The target is a ketopantoate reductase C-terminal domain-containing protein from Actinomycetota, possibly just one domain of it. Its site combines helical surfaces with a loop, mixing hydrophobic and charged side chains.

Target sequence: MDSAGFGGIDSMREEQLRLMNEEINEVIRRRGDRGAAELVPGVEAVMRRYGVPEPATEGLIQWIDKAIASAETTGAG

The starting antibody Fv: VH: EVQLVESGGGVVQPGGSLRLSCVASGFTISDSQINWVRQAPGKGLEWVAFVIGNVGLKYYAESVRGRFTISRDDSKNTVFLQMDSLRPEDTAIYYCAKLTYAFSGGRFVPKEAHWGQGTLVTVSS VL: QSALTQPASVSGSPGQSITISCTGTSSDIGRYNSASWYRQHPGEAPKAIIFDVSKRASGISNRFSGSKFGNTASLTISGLQAEDEADYYCAASSIFSPPLFGGGTKVTVL

Numbering runs sequentially along each chain. Binder residues are marked heavy or light, and unmarked residues are the target's. Every structure and binding effect here is computed rather than measured.

Will heavy V55→T / light F96→E let the binder engage the target more strongly? No, less strongly, the prediction says. Heavy V55 touches R49 and Y50, while light F96 lies against R13, Q16, L17, M20 and Y50. The mutant has no reliable pose, perhaps because both mutations put polar groups against largely nonpolar surfaces.

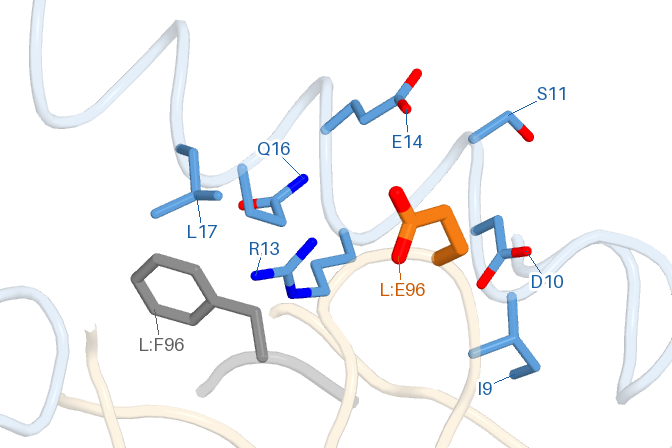
Light F96→E overlaid on the parent's pose near R13, Q16 and L17, with the old side chain gray, the new orange and target residues blue. Dashes in these pictures mark polar contacts in a single prediction; only those that persist from model to model count as bonds in the text.

Would you expect heavy T100→K to destabilise the complex? Yes, it is likely destabilised. Heavy T100 only grazes E54. Lysine could in principle pair with that acid, but the mutant's placement is uncertain, and the contacts do not explain the loss.

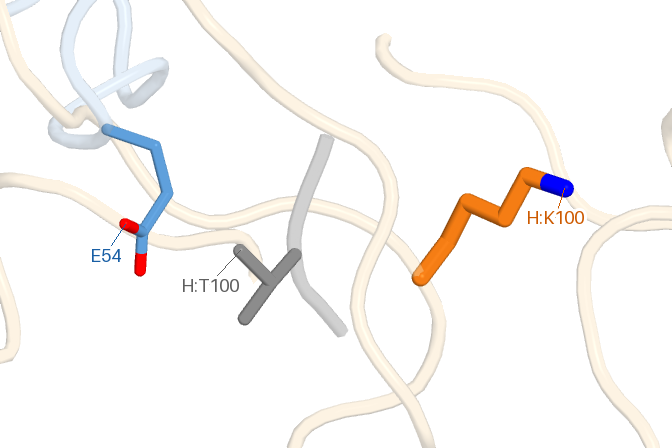
Heavy T100→K overlaid on the parent's pose beside E54.

Does heavy A102→E / light S94→Q render the binder less effective? Yes, it is predicted to be less effective. Heavy A102 rests against E54, and light S94 brushes R13. No dependable pose emerges, and repulsion between the new glutamate and E54 is one possible cause.

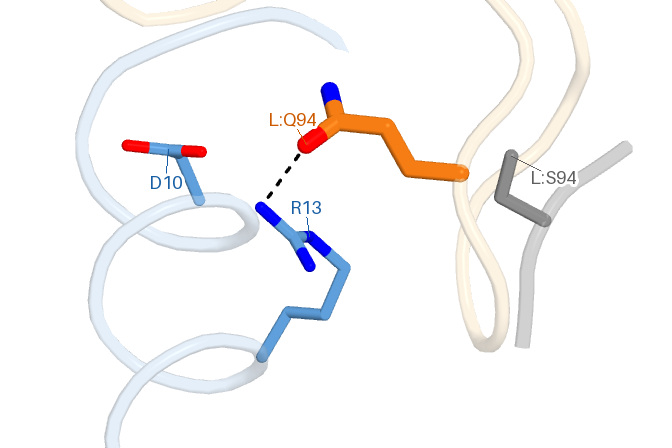
Light S94→Q near D10 and R13.

Would swapping the parent sequence for the heavy L57→W / light F96→L mutant improve our hit? No, it is a predicted setback. Heavy L57 contacts Q16 in the parent, but the mutant's pose is unresolved. Tryptophan may crowd that spot, or leucine may underfill the space light F96 occupies.

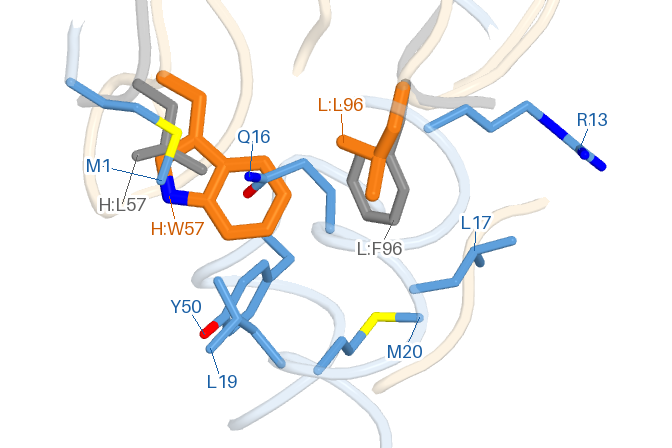
Light F96→L / heavy L57→W overlaid on the parent's pose near Q16, L17, M20 and Y50.

Would heavy V55→R / light S94→R tighten or loosen the grip on the target? Tighten it, by prediction. Heavy R55 gives up the R49 contacts, keeps Y50 and hydrogen-bonds to Q16, while heavy Y59 loses its own bond to Q16. Light R94 lies against R13 despite their like charges. Heavy L57 also gains M12, and heavy Y59 gains I9. The arginines' reach may help, though neither can be credited alone. Both enter the parent sequence.

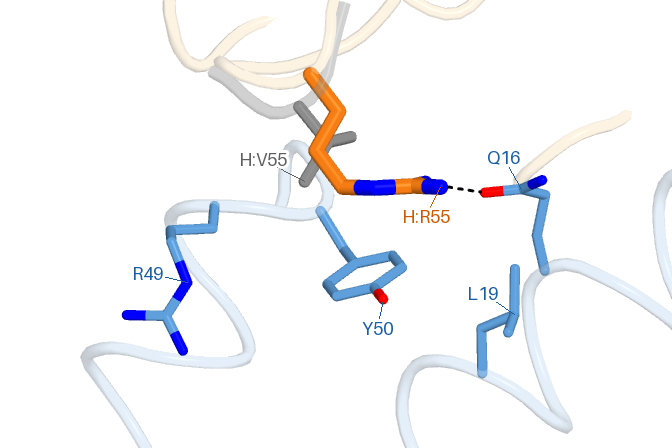
Heavy V55→R among Q16, L19, R49 and Y50.

Does heavy F103→W weaken or strengthen binding? It strengthens predicted binding. Tryptophan keeps phenylalanine's contacts with M47, A56, L60 and W63 and the backbone hydrogen bond to T57, and adds G59. The larger ring probably fills this hydrophobic pocket more completely. The mutation is carried forward.

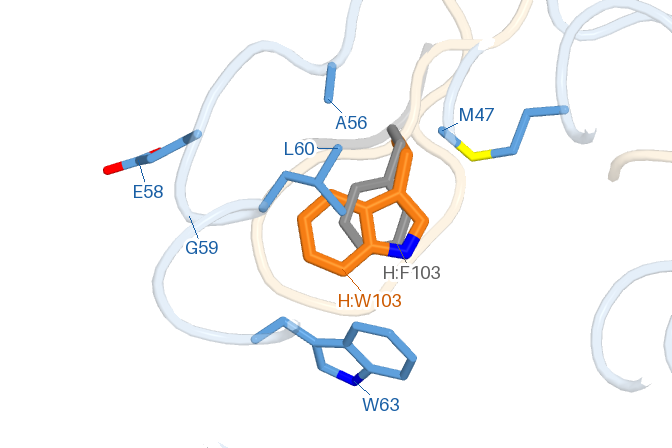
Heavy F103→W among M47, A56, G59, L60 and W63.

Will heavy L57→G / light F96→N let the binder engage more strongly? No, far less strongly in the model. Glycine removes the side chain covering M12 and Q16, and asparagine puts a small polar group beside L17, M20 and Y50. Lost hydrophobic packing plausibly explains why no trustworthy pose is found.

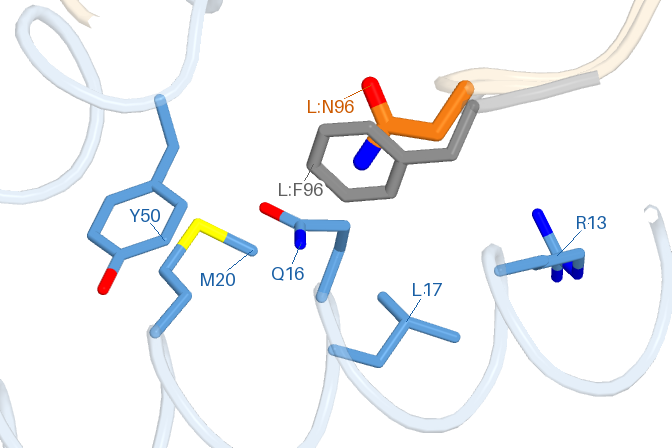
Light F96→N overlaid on the parent's pose near R13, L17, M20 and Y50.

Would you expect heavy S104→N / light F96→L to destabilise the complex? Yes, it is likely destabilised, and greatly. Heavy S104 hydrogen-bonds to T57, which the longer asparagine may not manage, and leucine lacks the broad ring of light F96. With the pose uncertain, either could be responsible.

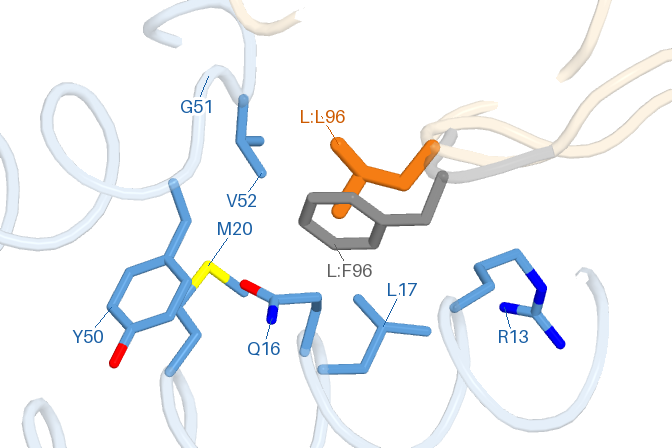
Light F96→L near R13, Q16, L17, M20 and Y50.

Does heavy D31→W / heavy R55→T / heavy L57→W / light F96→L render the binder less effective? Yes, much less effective, as computed. Tryptophans add bulk where heavy D31 meets R48 and P53 and where heavy L57 meets M12 and Q16, while both side chains touching Y50 shrink. The mutant cannot be placed reliably, and the causes cannot be separated.

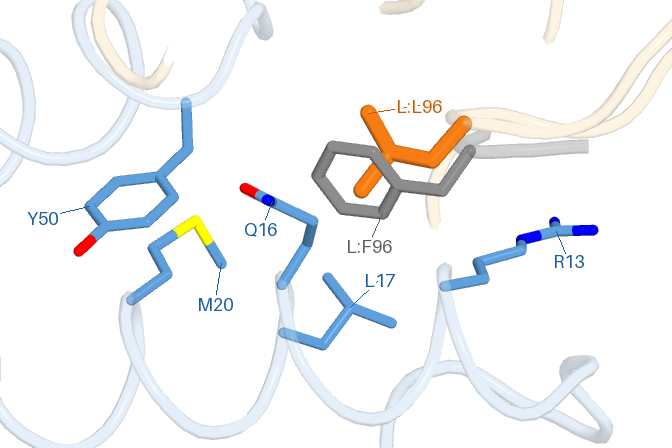
Light F96→L beside L17, M20 and Y50.

Would swapping the parent sequence for heavy N54→F / heavy L57→F / light D28→N / light A35→V improve our hit? Yes, it is a predicted improvement. Heavy F54 retains the packing and backbone hydrogen bond with R49, and heavy F57 still covers M12 and Q16, perhaps more fully with its flat ring. Neither light mutation makes steady target contact. Elsewhere, light R94 gains a salt bridge with D10, while heavy F50 loses M12 and heavy F108 loses M47. All four mutations are kept, with the credit undivided.

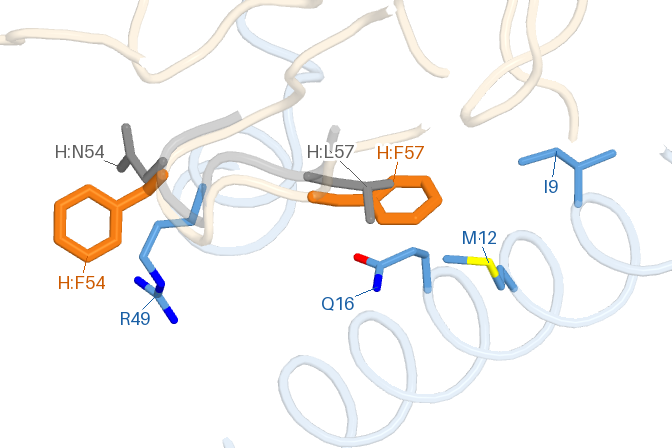
Heavy L57→F / heavy N54→F near M12, Q16 and R49.

Would heavy D31→Y / heavy Y59→F / light S97→N / light L100→I tighten or loosen the grip? Loosen it, the model suggests. Heavy Y31 keeps R48 but loses P53, and heavy F59 keeps I9 and M12 but loses A4. Light N97 gains a hydrogen bond to R13, and light I100 stays off the interface. The lost packing may outweigh the new bond.

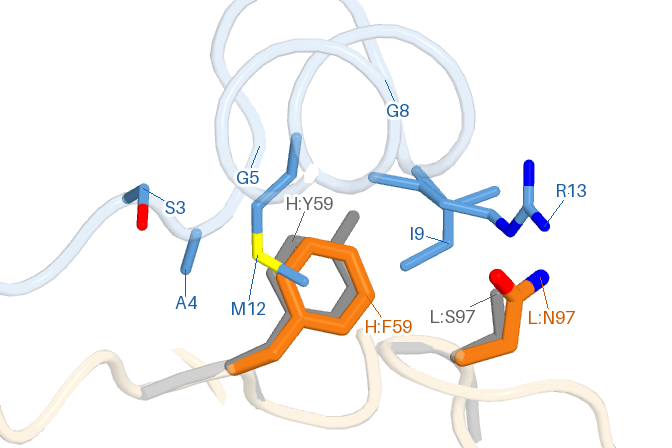
Heavy Y59→F / light S97→N near A4, I9, M12 and R13.

Does heavy R55→I / heavy G105→H / light R94→D / light L100→I weaken or strengthen binding? It sharply weakens predicted binding. In the current parent, heavy R55 pairs with E23 and light R94 with D10, and neither replacement can keep its salt bridge. Histidine may also disturb the backbone bond from heavy G105 to E58. No clear pose is available to check this.

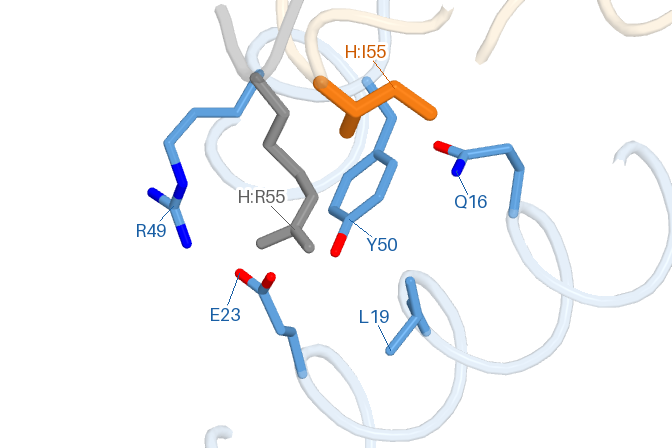
Heavy R55→I overlaid on the parent's pose near E23, R49 and Y50.

Will heavy D31→E / heavy F54→L / heavy T100→Q / heavy Y101→S let the binder engage more strongly? No, it is expected to engage far less strongly. These positions border R48, R49 and the loop from V52 to E54. Reshaping them together may spoil the fit, but the mutant's pose is too uncertain to say how.

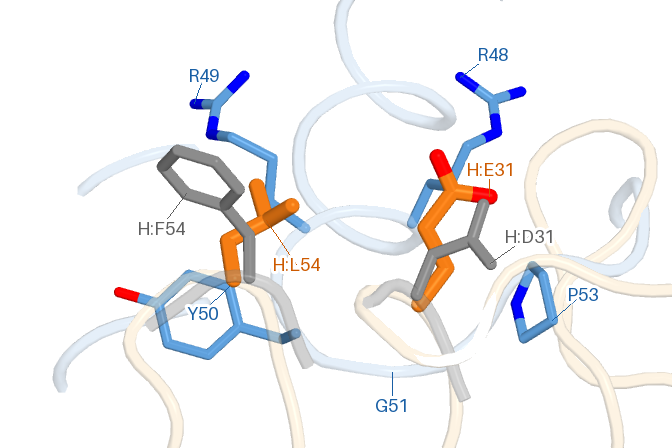
Heavy D31→E / heavy F54→L overlaid on the parent's pose near R48, R49 and P53.

Would you expect heavy W103→Y / light R94→S to destabilise the complex? Yes, it is likely heavily destabilised. Heavy Y103 keeps M47 and L60 but loses A56, G59, W63 and the backbone bond to T57. Its hydroxyl may suit the pocket poorly, since phenylalanine held most of those contacts. Light S94 hydrogen-bonds to R13 but forfeits the D10 salt bridge, so both mutations may contribute.

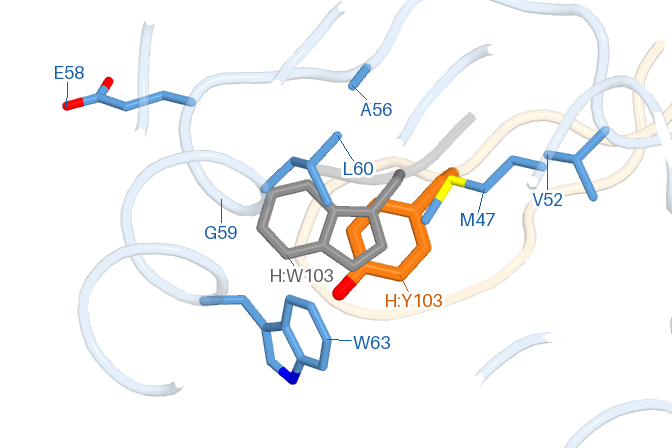
Heavy W103→Y among M47, A56, L60 and W63.

Does light S97→K render the binder less effective? Yes, far less effective by prediction. Serine only skims I9 and R13, whereas lysine presses against both and pairs with D10, which light R94 loses. Heavy D31 gains a salt bridge with R48, and heavy K111 reaches E54. Crowding near R13 may be costly, but the contacts do not account for so large a drop.

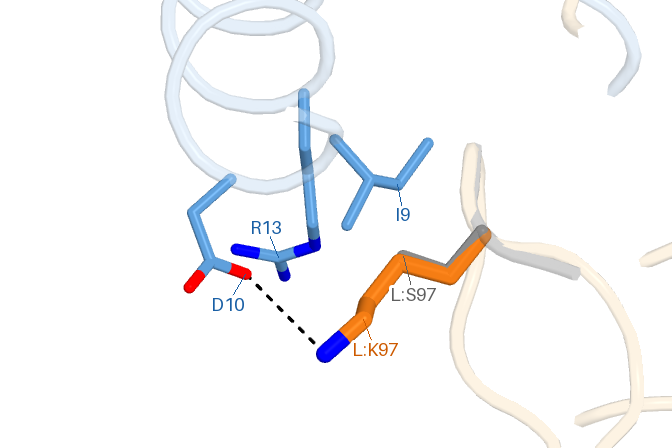
Light S97→K beside I9, D10 and R13.

Would swapping the parent sequence for heavy G53→S / light S97→Y improve our hit? No, it is a large predicted setback. Heavy G53 lightly touches R49, Y50 and G51, and light S97 sits at the edge of I9 and R13. The mutant settles into no convincing pose, possibly because these spots have little spare room.

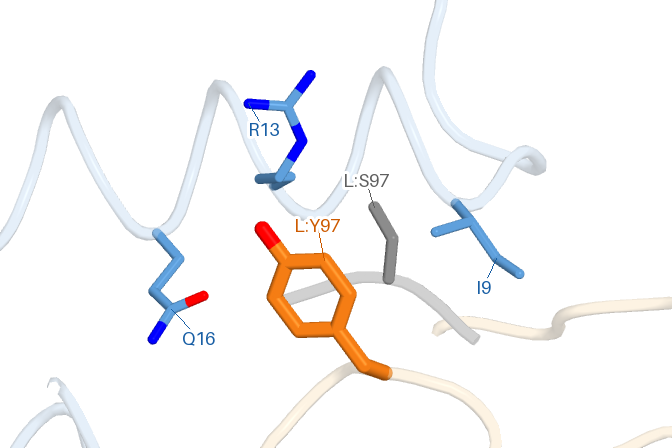
Light S97→Y near I9, R13 and Q16.

Would heavy A102→E / heavy F108→Y tighten or loosen the grip? Loosen it considerably, according to the model. Glutamate again goes in next to E54, and tyrosine adds a hydroxyl where heavy F108 meets the nonpolar M20 and V52. Either mismatch could explain the loss, though the pose is unreliable.

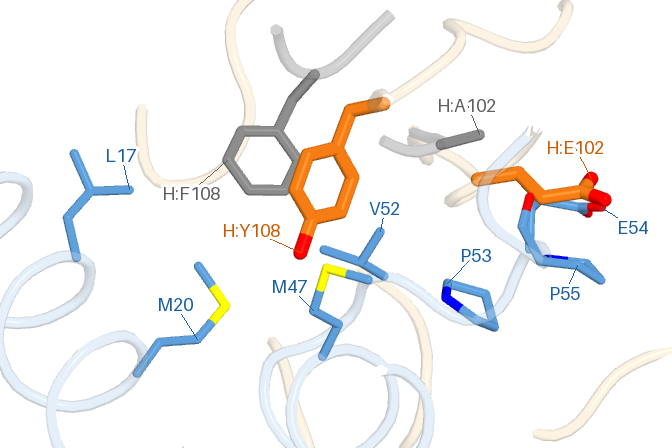
Heavy F108→Y / heavy A102→E overlaid on the parent's pose near M20, V52 and E54.

Does heavy R55→G / heavy T100→S / heavy W103→F / heavy S104→E weaken or strengthen binding? It greatly weakens computed binding. The mutations remove the E23 partner, trim the side chain against P53 and E54, reverse the helpful tryptophan mutation and replace the serine bonded to T57. With no firm pose, their shares remain unknown.

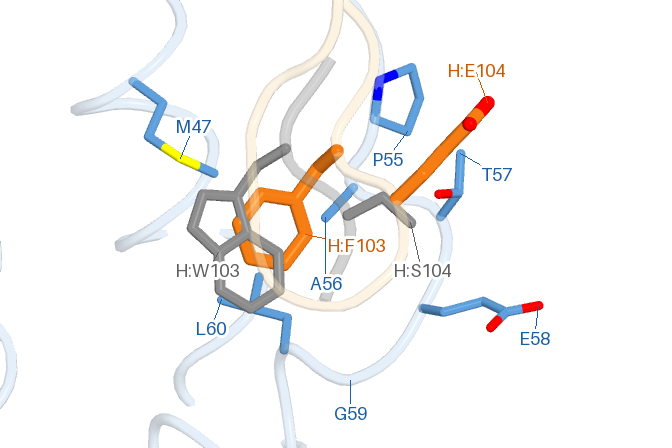
Heavy W103→F / heavy S104→E overlaid on the parent's pose near M47, T57 and L60.

The best design carries heavy N54→F / heavy V55→R / heavy L57→F / heavy F103→W / light D28→N / light A35→V / light S94→R. It is predicted to bind far better than the start, with a confidently modelled interface.

Its sequence: VH: EVQLVESGGGVVQPGGSLRLSCVASGFTISDSQINWVRQAPGKGLEWVAFVIGFRGFKYYAESVRGRFTISRDDSKNTVFLQMDSLRPEDTAIYYCAKLTYAWSGGRFVPKEAHWGQGTLVTVSS VL: QSALTQPASVSGSPGQSITISCTGTSSNIGRYNSVSWYRQHPGEAPKAIIFDVSKRASGISNRFSGSKFGNTASLTISGLQAEDEADYYCAASRIFSPPLFGGGTKVTVL

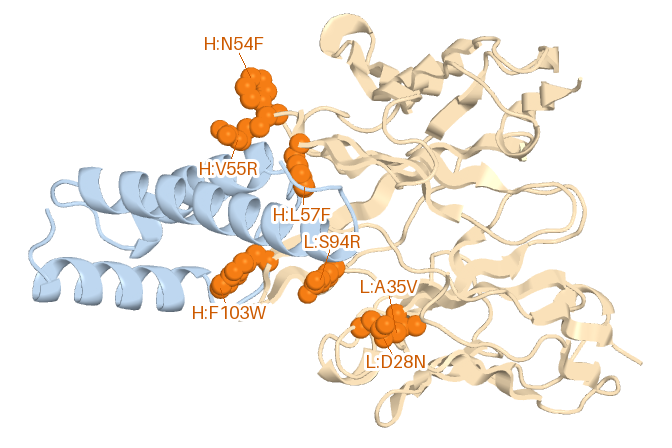
The final complex, with the target pale blue, the binder pale orange and side chains that differ from the start as orange spheres.

For this target, the predictions favor aromatic side chains on the hydrophobic patches. The clearest case is tryptophan at heavy 103, in the pocket of M47, L60 and W63. Phenylalanine appears to suit light 96 against L17 and Y50, heavy 108 against M20 and V52, heavy 57 over M12 and Q16, and heavy 54 beside R49, although none was tested alone. Arginines at heavy 55 and light 94 reach E23 and D10, while heavy S104 and heavy G105 hold T57 and E58 through hydrogen bonds.

The predictions argue against lysine at heavy 100 or light 97, even with an acid nearby. More tentatively, they discourage shrinking light F96, enlarging light S97, placing glutamate beside E54 and adding hydroxyls to rings that sit on nonpolar surfaces.